Student: The target is a ribosomal protein eL8/eL30/eS12/Gadd45 domain-containing protein from Lactobacillaceae.

Target sequence: MNDNDRFSNLLGLARRAGKLISGEQQVLQSIRSQKAKLIVISTDLGAATRKKISDKCTTYQVPLLAFMNREMLSQAIGQSRSAVAIEDQGFAKALLKLNIEEGA

Starting nanobody, numbered sequentially: EVQLVESGGGLVQAGGSLGLSCSASGLVFIVYAFGWYRQAPGKQREFVARITRNGKIKYADTVKGRFTISRDNAKNTVYLQMNSLKPEDTAVYYCSSYQPGLPEYWGQGTLVTVSS

Tutor: All structures and outcomes here come from computational predictions, not measurements.

Student: What is the verdict on G26Y, V31L and N54L together: tighter, looser or the same?

Tutor: Much looser, by prediction. In the starting binder, Gly26 grazes target Thr58, Val31 rests against target Pro63 and Leu65, and Asn54 lies against target Asn99. The mutant has no reliable placement, and we cannot single out a mutation to blame.

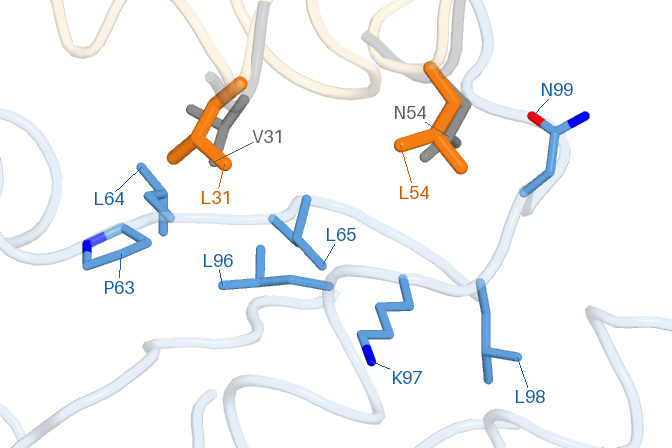
V31L and N54L near target Pro63, Leu65 and Asn99, with old side chains gray, new ones orange and target residues blue. Dashes in these pictures mark polar contacts in a single prediction; the text goes by what most predictions agree on, which may be fewer bonds.

Student: Do L27D, R50K and N54Y tighten or loosen the modelled complex?

Tutor: They loosen it greatly. Binder Leu27 and Arg50 originally only brush target Gln61 and Ala104, respectively. This design adds a charge at 27, shortens a basic side chain and puts a ring at 54. Its position on the target is too uncertain to show which change matters.

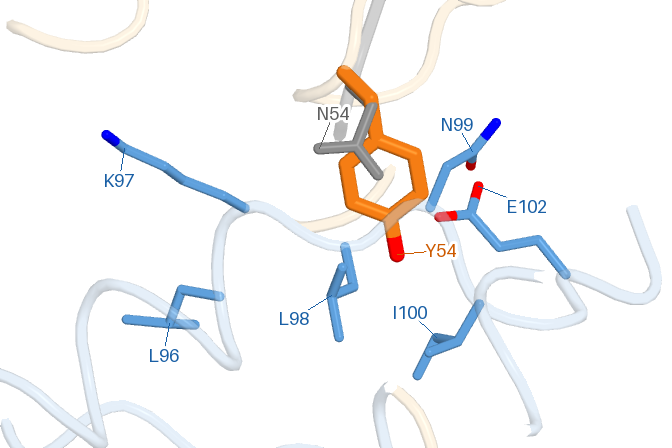
N54Y laid onto the earlier pose, near target Lys97, Leu98 and Asn99.

Student: Would V31W, Q99M and L102I disrupt binding?

Tutor: Yes, severely, the prediction says, leaving no dependable arrangement. In the starting CDR3 loop, Gln99 hydrogen-bonds to the backbone of target Leu64 and Ala66, while Leu102 leans on target Arg50 and Leu64. Methionine cannot replace that amide's bonds, though the added bulk at 31 or altered branching at 102 could also be responsible.

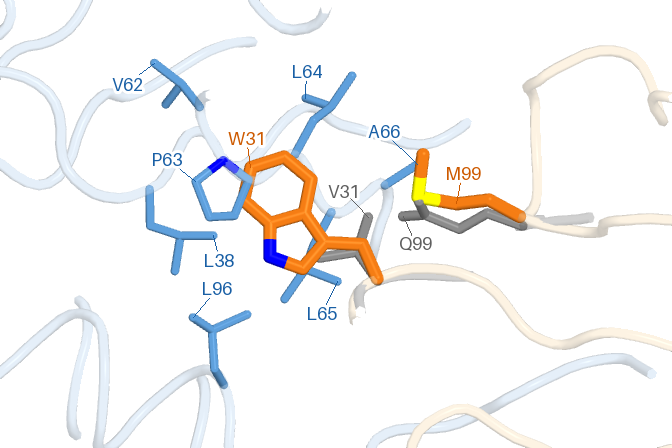
V31W and Q99M laid onto the earlier pose, near target Pro63, Leu64, Leu65 and Ala66.

Student: Before I order L27N, N54W and Y98L, do they hurt binding?

Tutor: Yes, predicted binding suffers badly, and the binder has no clear docking position. Its original Tyr98 makes no lasting target contact, and Leu27 hardly any. Tryptophan at 54 might be too bulky beside target Asn99, but the other mutations could alter the loops' shapes.

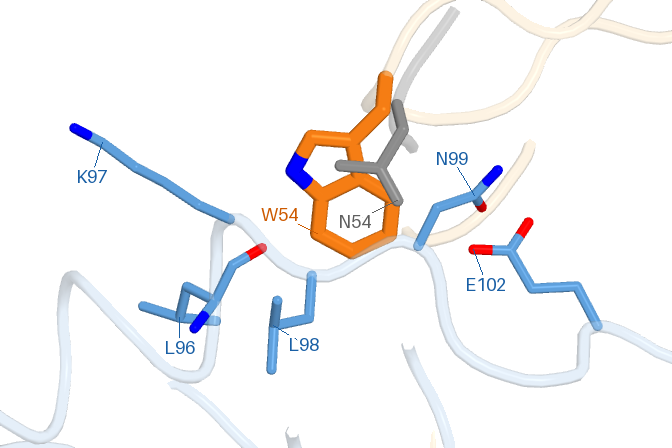
N54W laid onto the earlier pose, near target Lys97, Leu98 and Asn99.

Student: Does V28N raise binding?

Tutor: It doesn't; it sharply lowers predicted binding. Val28, in the binder's CDR1 loop, nestles against target Gln61 and Pro63, whereas the asparagine version has no trustworthy pose. Asparagine is similar in size but polar, suggesting that this spot needs a nonpolar surface against the proline ring.

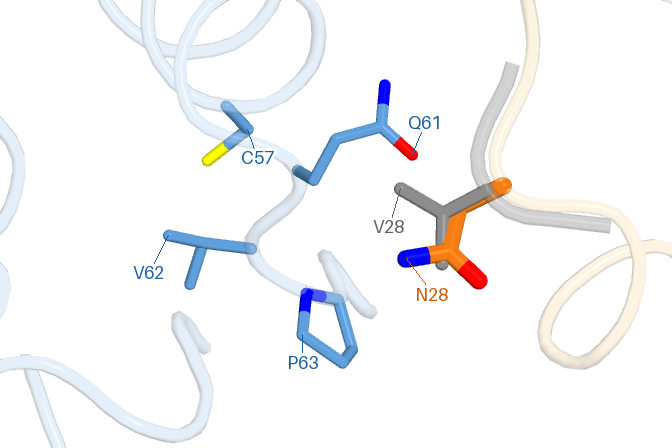
V28N near target Gln61, Val62 and Pro63.

Student: After V31Y, how well does this binder bind?

Tutor: Less well than before, the model suggests. Binder Val31 touches target Pro63 and Leu65, but tyrosine meets target Leu96 instead, and the pose shifts. New contacts appear, including hydrogen bonds from binder Asn54 and Pro100 to the target backbone. However, binder Val28 loses target Gln61, and binder Arg53 and Gln99 both lose their packing against target Leu65. The ring seems too large for the original fit.

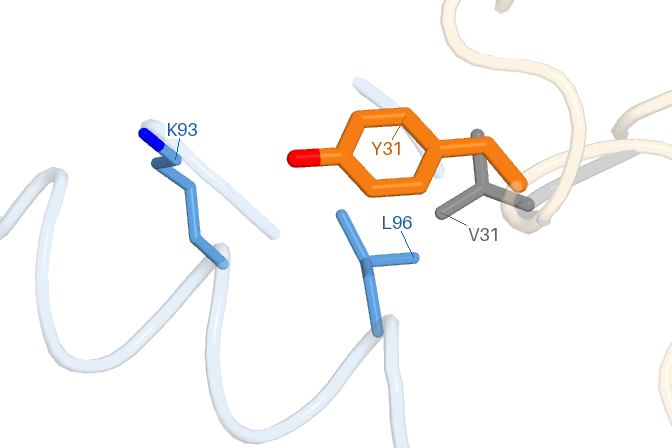
V31Y near target Lys93 and Leu96, with the old binder laid onto the new pose.

Student: Your verdict on G26V, R53Y and Y98M?

Tutor: Far looser in the prediction, with no convincing placement. Arg53, in the binder's CDR2 loop, normally lies against target Leu65 and hydrogen-bonds to the backbone of target Leu96 and Leu98. Tyrosine cannot reproduce arginine's array of donors, but the mutations at 26 and 98 prevent a clean attribution.

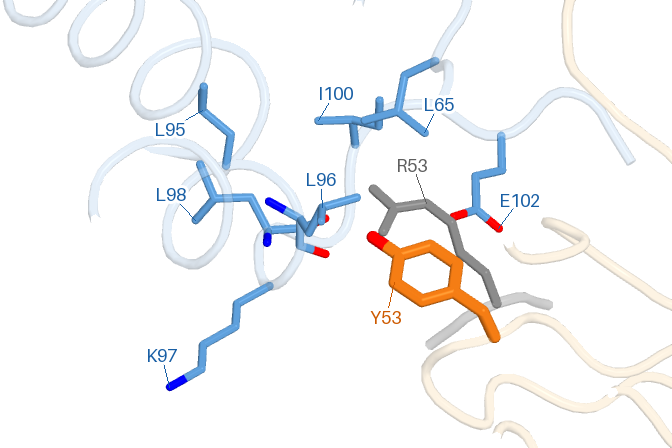
R53Y laid onto the earlier pose, near target Leu65, Leu96 and Leu98.

Student: Does V31I tighten or loosen the modelled complex?

Tutor: It loosens it. Isoleucine keeps target Pro63 but trades Leu65 for Leu64. Binder Gln99 loses its contact with target Leu65 and its bond to Ala66, and binder Leu102 parts from target Arg50. Even one extra carbon apparently disturbs the neighbouring CDR3.

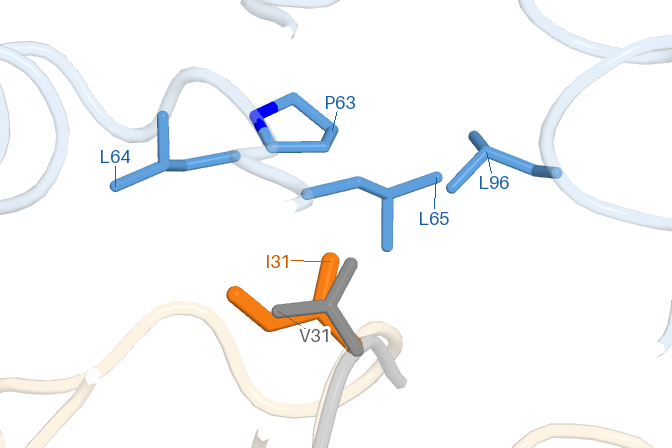
V31I near target Pro63, Leu64 and Leu65.

Student: Would V31W alone disrupt binding?

Tutor: Yes, predicted binding is heavily disrupted. The valine's fit against target Pro63 and Leu65 gives way to no credible pose. Together with isoleucine and tyrosine, this points to limited room at binder position 31. Tryptophan alone could account for the earlier triple mutant's result, so Q99M and L102I remain unjudged.

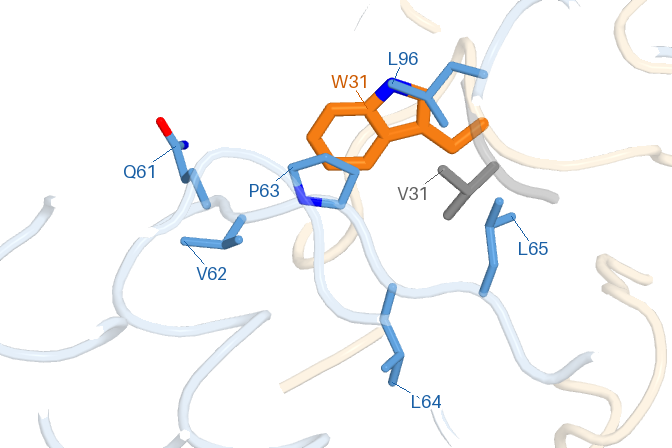
V31W near target Pro63, Leu64 and Leu65.

Student: If I order R53Y by itself, does binding suffer?

Tutor: Yes, greatly, according to the prediction, and the binder's placement becomes uncertain. Arginine offers a flexible nonpolar stem to target Leu65 and hydrogen-bond donors to the backbone at Leu96 and Leu98, near a helix end. A rigid, neutral tyrosine probably cannot do both jobs.

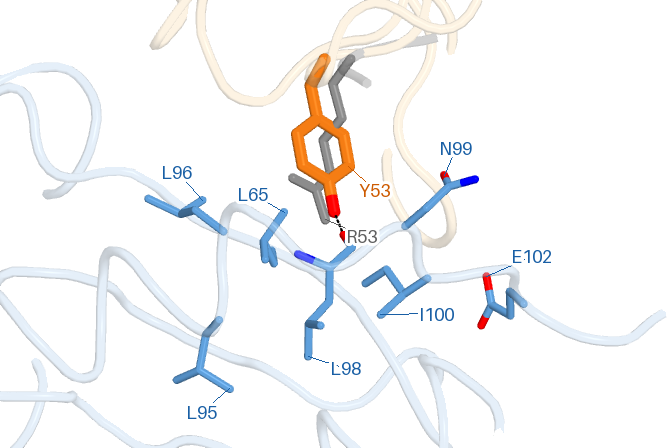
R53Y laid onto the earlier pose, near target Leu65, Leu95, Leu96 and Leu98.

Student: Do V28A, V31H and Y98D raise binding?

Tutor: They don't; computed binding falls steeply, with no reliable complex. Both binder valines flanking target Pro63 are replaced, one by something smaller and one by a polar ring. That plausibly spoils the nonpolar patch, though the new charge at 98 may contribute.

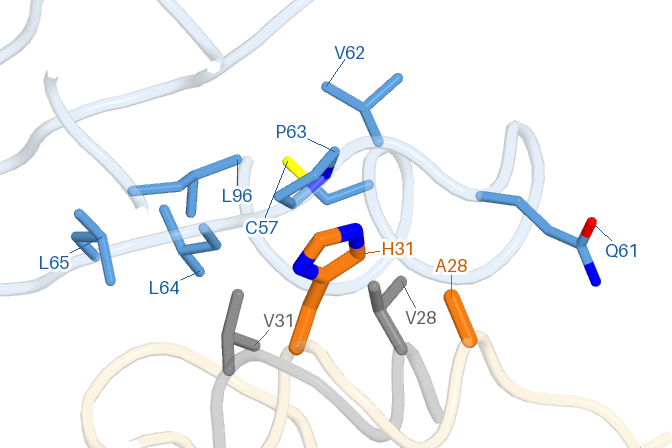
V31H and V28A near target Gln61, Pro63 and Leu65.

Student: With only N54L, how well does the binder bind?

Tutor: Better than before, by prediction. Leucine keeps the contact with target Asn99 and adds Lys97, perhaps because it suits the nonpolar parts of those residues. The design improves even though binder Gln99 loses its contact with target Leu65 and its bond to Ala66. The first design's trouble therefore probably involves G26Y or V31L. The N54L design becomes the current lead.

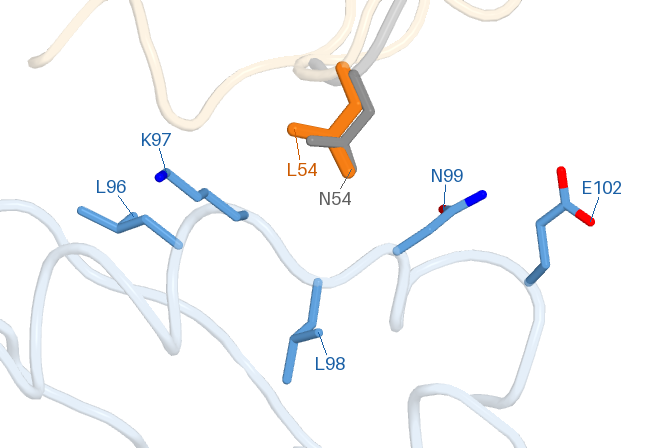
N54L near target Lys97, Leu98 and Asn99.

Student: Adding K56R, Y98S and P100R to the current lead: tighter, looser or the same?

Tutor: Tighter, in the model. Binder Pro100 only skims target Ala66, whereas arginine reaches target Thr43 and Glu101 and hydrogen-bonds to the backbone of Ile100. Binder Arg56 brushes target Asn99, where lysine had no steady partner, and position 98 still has none. Long, positive side chains plausibly suit this acidic end of the target, but no single mutation can take the credit. All three join the current lead.

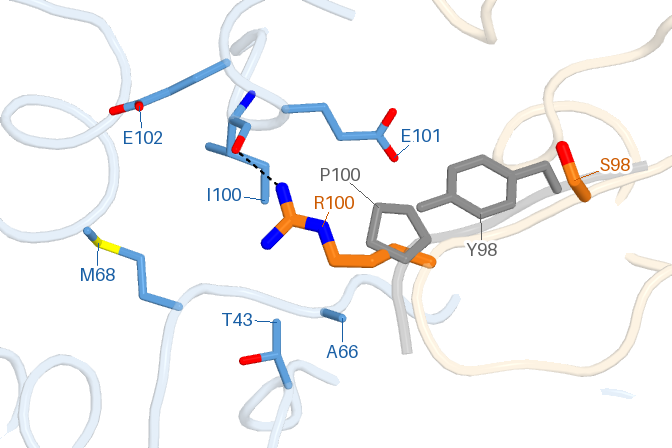
P100R and Y98S, shown with target Thr43, Ala66, Ile100 and Glu101.

Student: Does G26A tighten or loosen the current lead's modelled complex?

Tutor: It loosens it considerably, and the pose shifts. Binder Gly26 lightly touches target Thr58 and Gln61, while alanine retains only the faint Gln61 contact. Such small contacts hardly explain so large a loss. The loop may need a backbone shape that glycine adopts more easily.

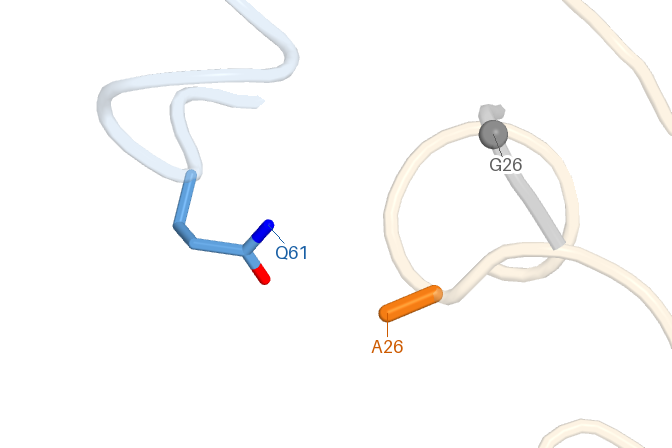
G26A near target Gln61, with the old binder laid onto the new pose.

Student: Would Q99N disrupt binding?

Tutor: No, it enhances predicted binding. The binder's shorter amide keeps the hydrogen bond to the backbone of target Leu64. Binder Gly26 gains a backbone hydrogen bond to target Gln61, and binder Arg56 settles against target Asn99, though binder Leu102 loses target Arg50. The shorter reach may let the other loops sit better. Q99N is carried into the current lead.

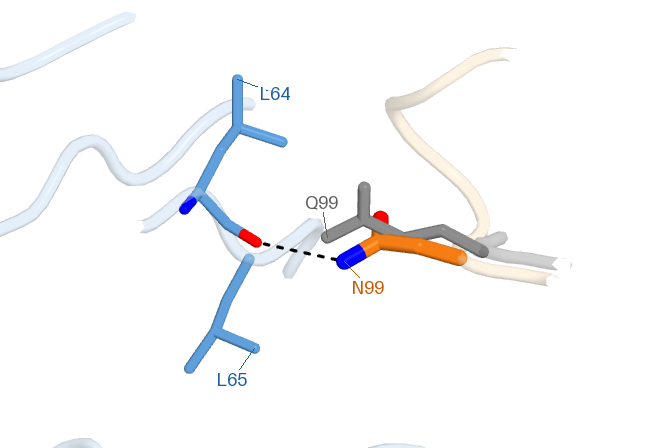
Q99N near target Leu64 and Leu65.

Student: Before I order G101S, does it hurt binding?

Tutor: Yes, modelled binding suffers. Binder Gly101 sits lightly among target Ile41, Arg50, Ser54, Leu64 and Ala66. Serine makes fuller contact with Ile41 and Leu64, but binder Leu54 loses target Leu98. A polar side chain in this close, partly nonpolar space may nudge the binder out of position, so glycine stays.

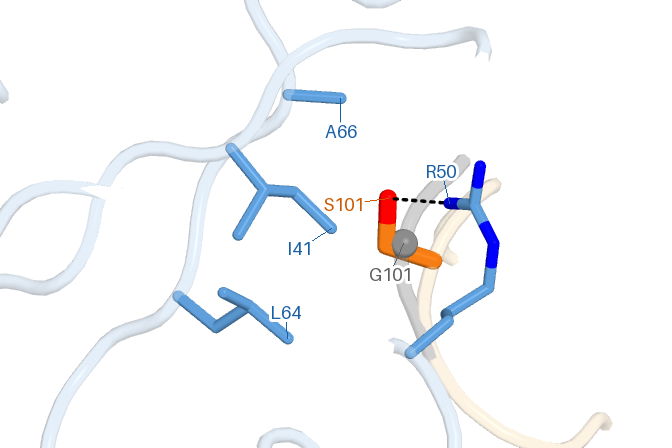
G101S near target Ile41, Arg50, Leu64 and Ala66.

Student: Which design is best overall?

Tutor: The one carrying N54L, K56R, Y98S, Q99N and P100R. It is predicted to bind far better than the start, with a confidently modelled interface.

Final sequence: EVQLVESGGGLVQAGGSLGLSCSASGLVFIVYAFGWYRQAPGKQREFVARITRLGRIKYADTVKGRFTISRDNAKNTVYLQMNSLKPEDTAVYYCSSSNRGLPEYWGQGTLVTVSS

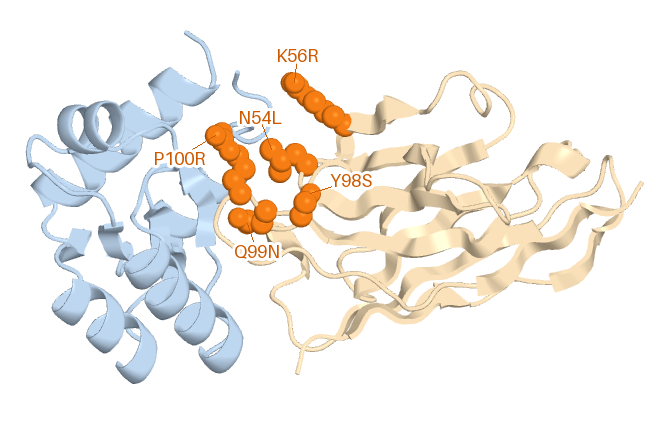
The whole final complex, with the target pale blue, the binder pale orange and side chains that differ from the start as orange spheres.

Student: What does this target want from a binder?

Tutor: The predictions favor compact nonpolar side chains along the target's Gln61 to Leu65 stretch, supplied by binder Val28 and Val31. A short amide at binder position 99 bonds to the backbone of target Leu64, while binder Leu102 covers target Ser54 and Leu64.

Toward the target's C-terminus, they favor leucine at binder position 54, against target Lys97, Leu98 and Asn99, with arginines nearby. Binder Arg53 bonds to the backbone of target Leu96 and Leu98 and forms a salt bridge with Glu101. Binder Arg56 pairs with target Glu102, and binder Arg100 touches target Thr43, although those two arginines' separate contributions are unknown.

The predictions also favor keeping the binder's glycines at 26 and 101, and avoiding a polar residue at 28, anything larger than valine at 31, and tyrosine in place of Arg53.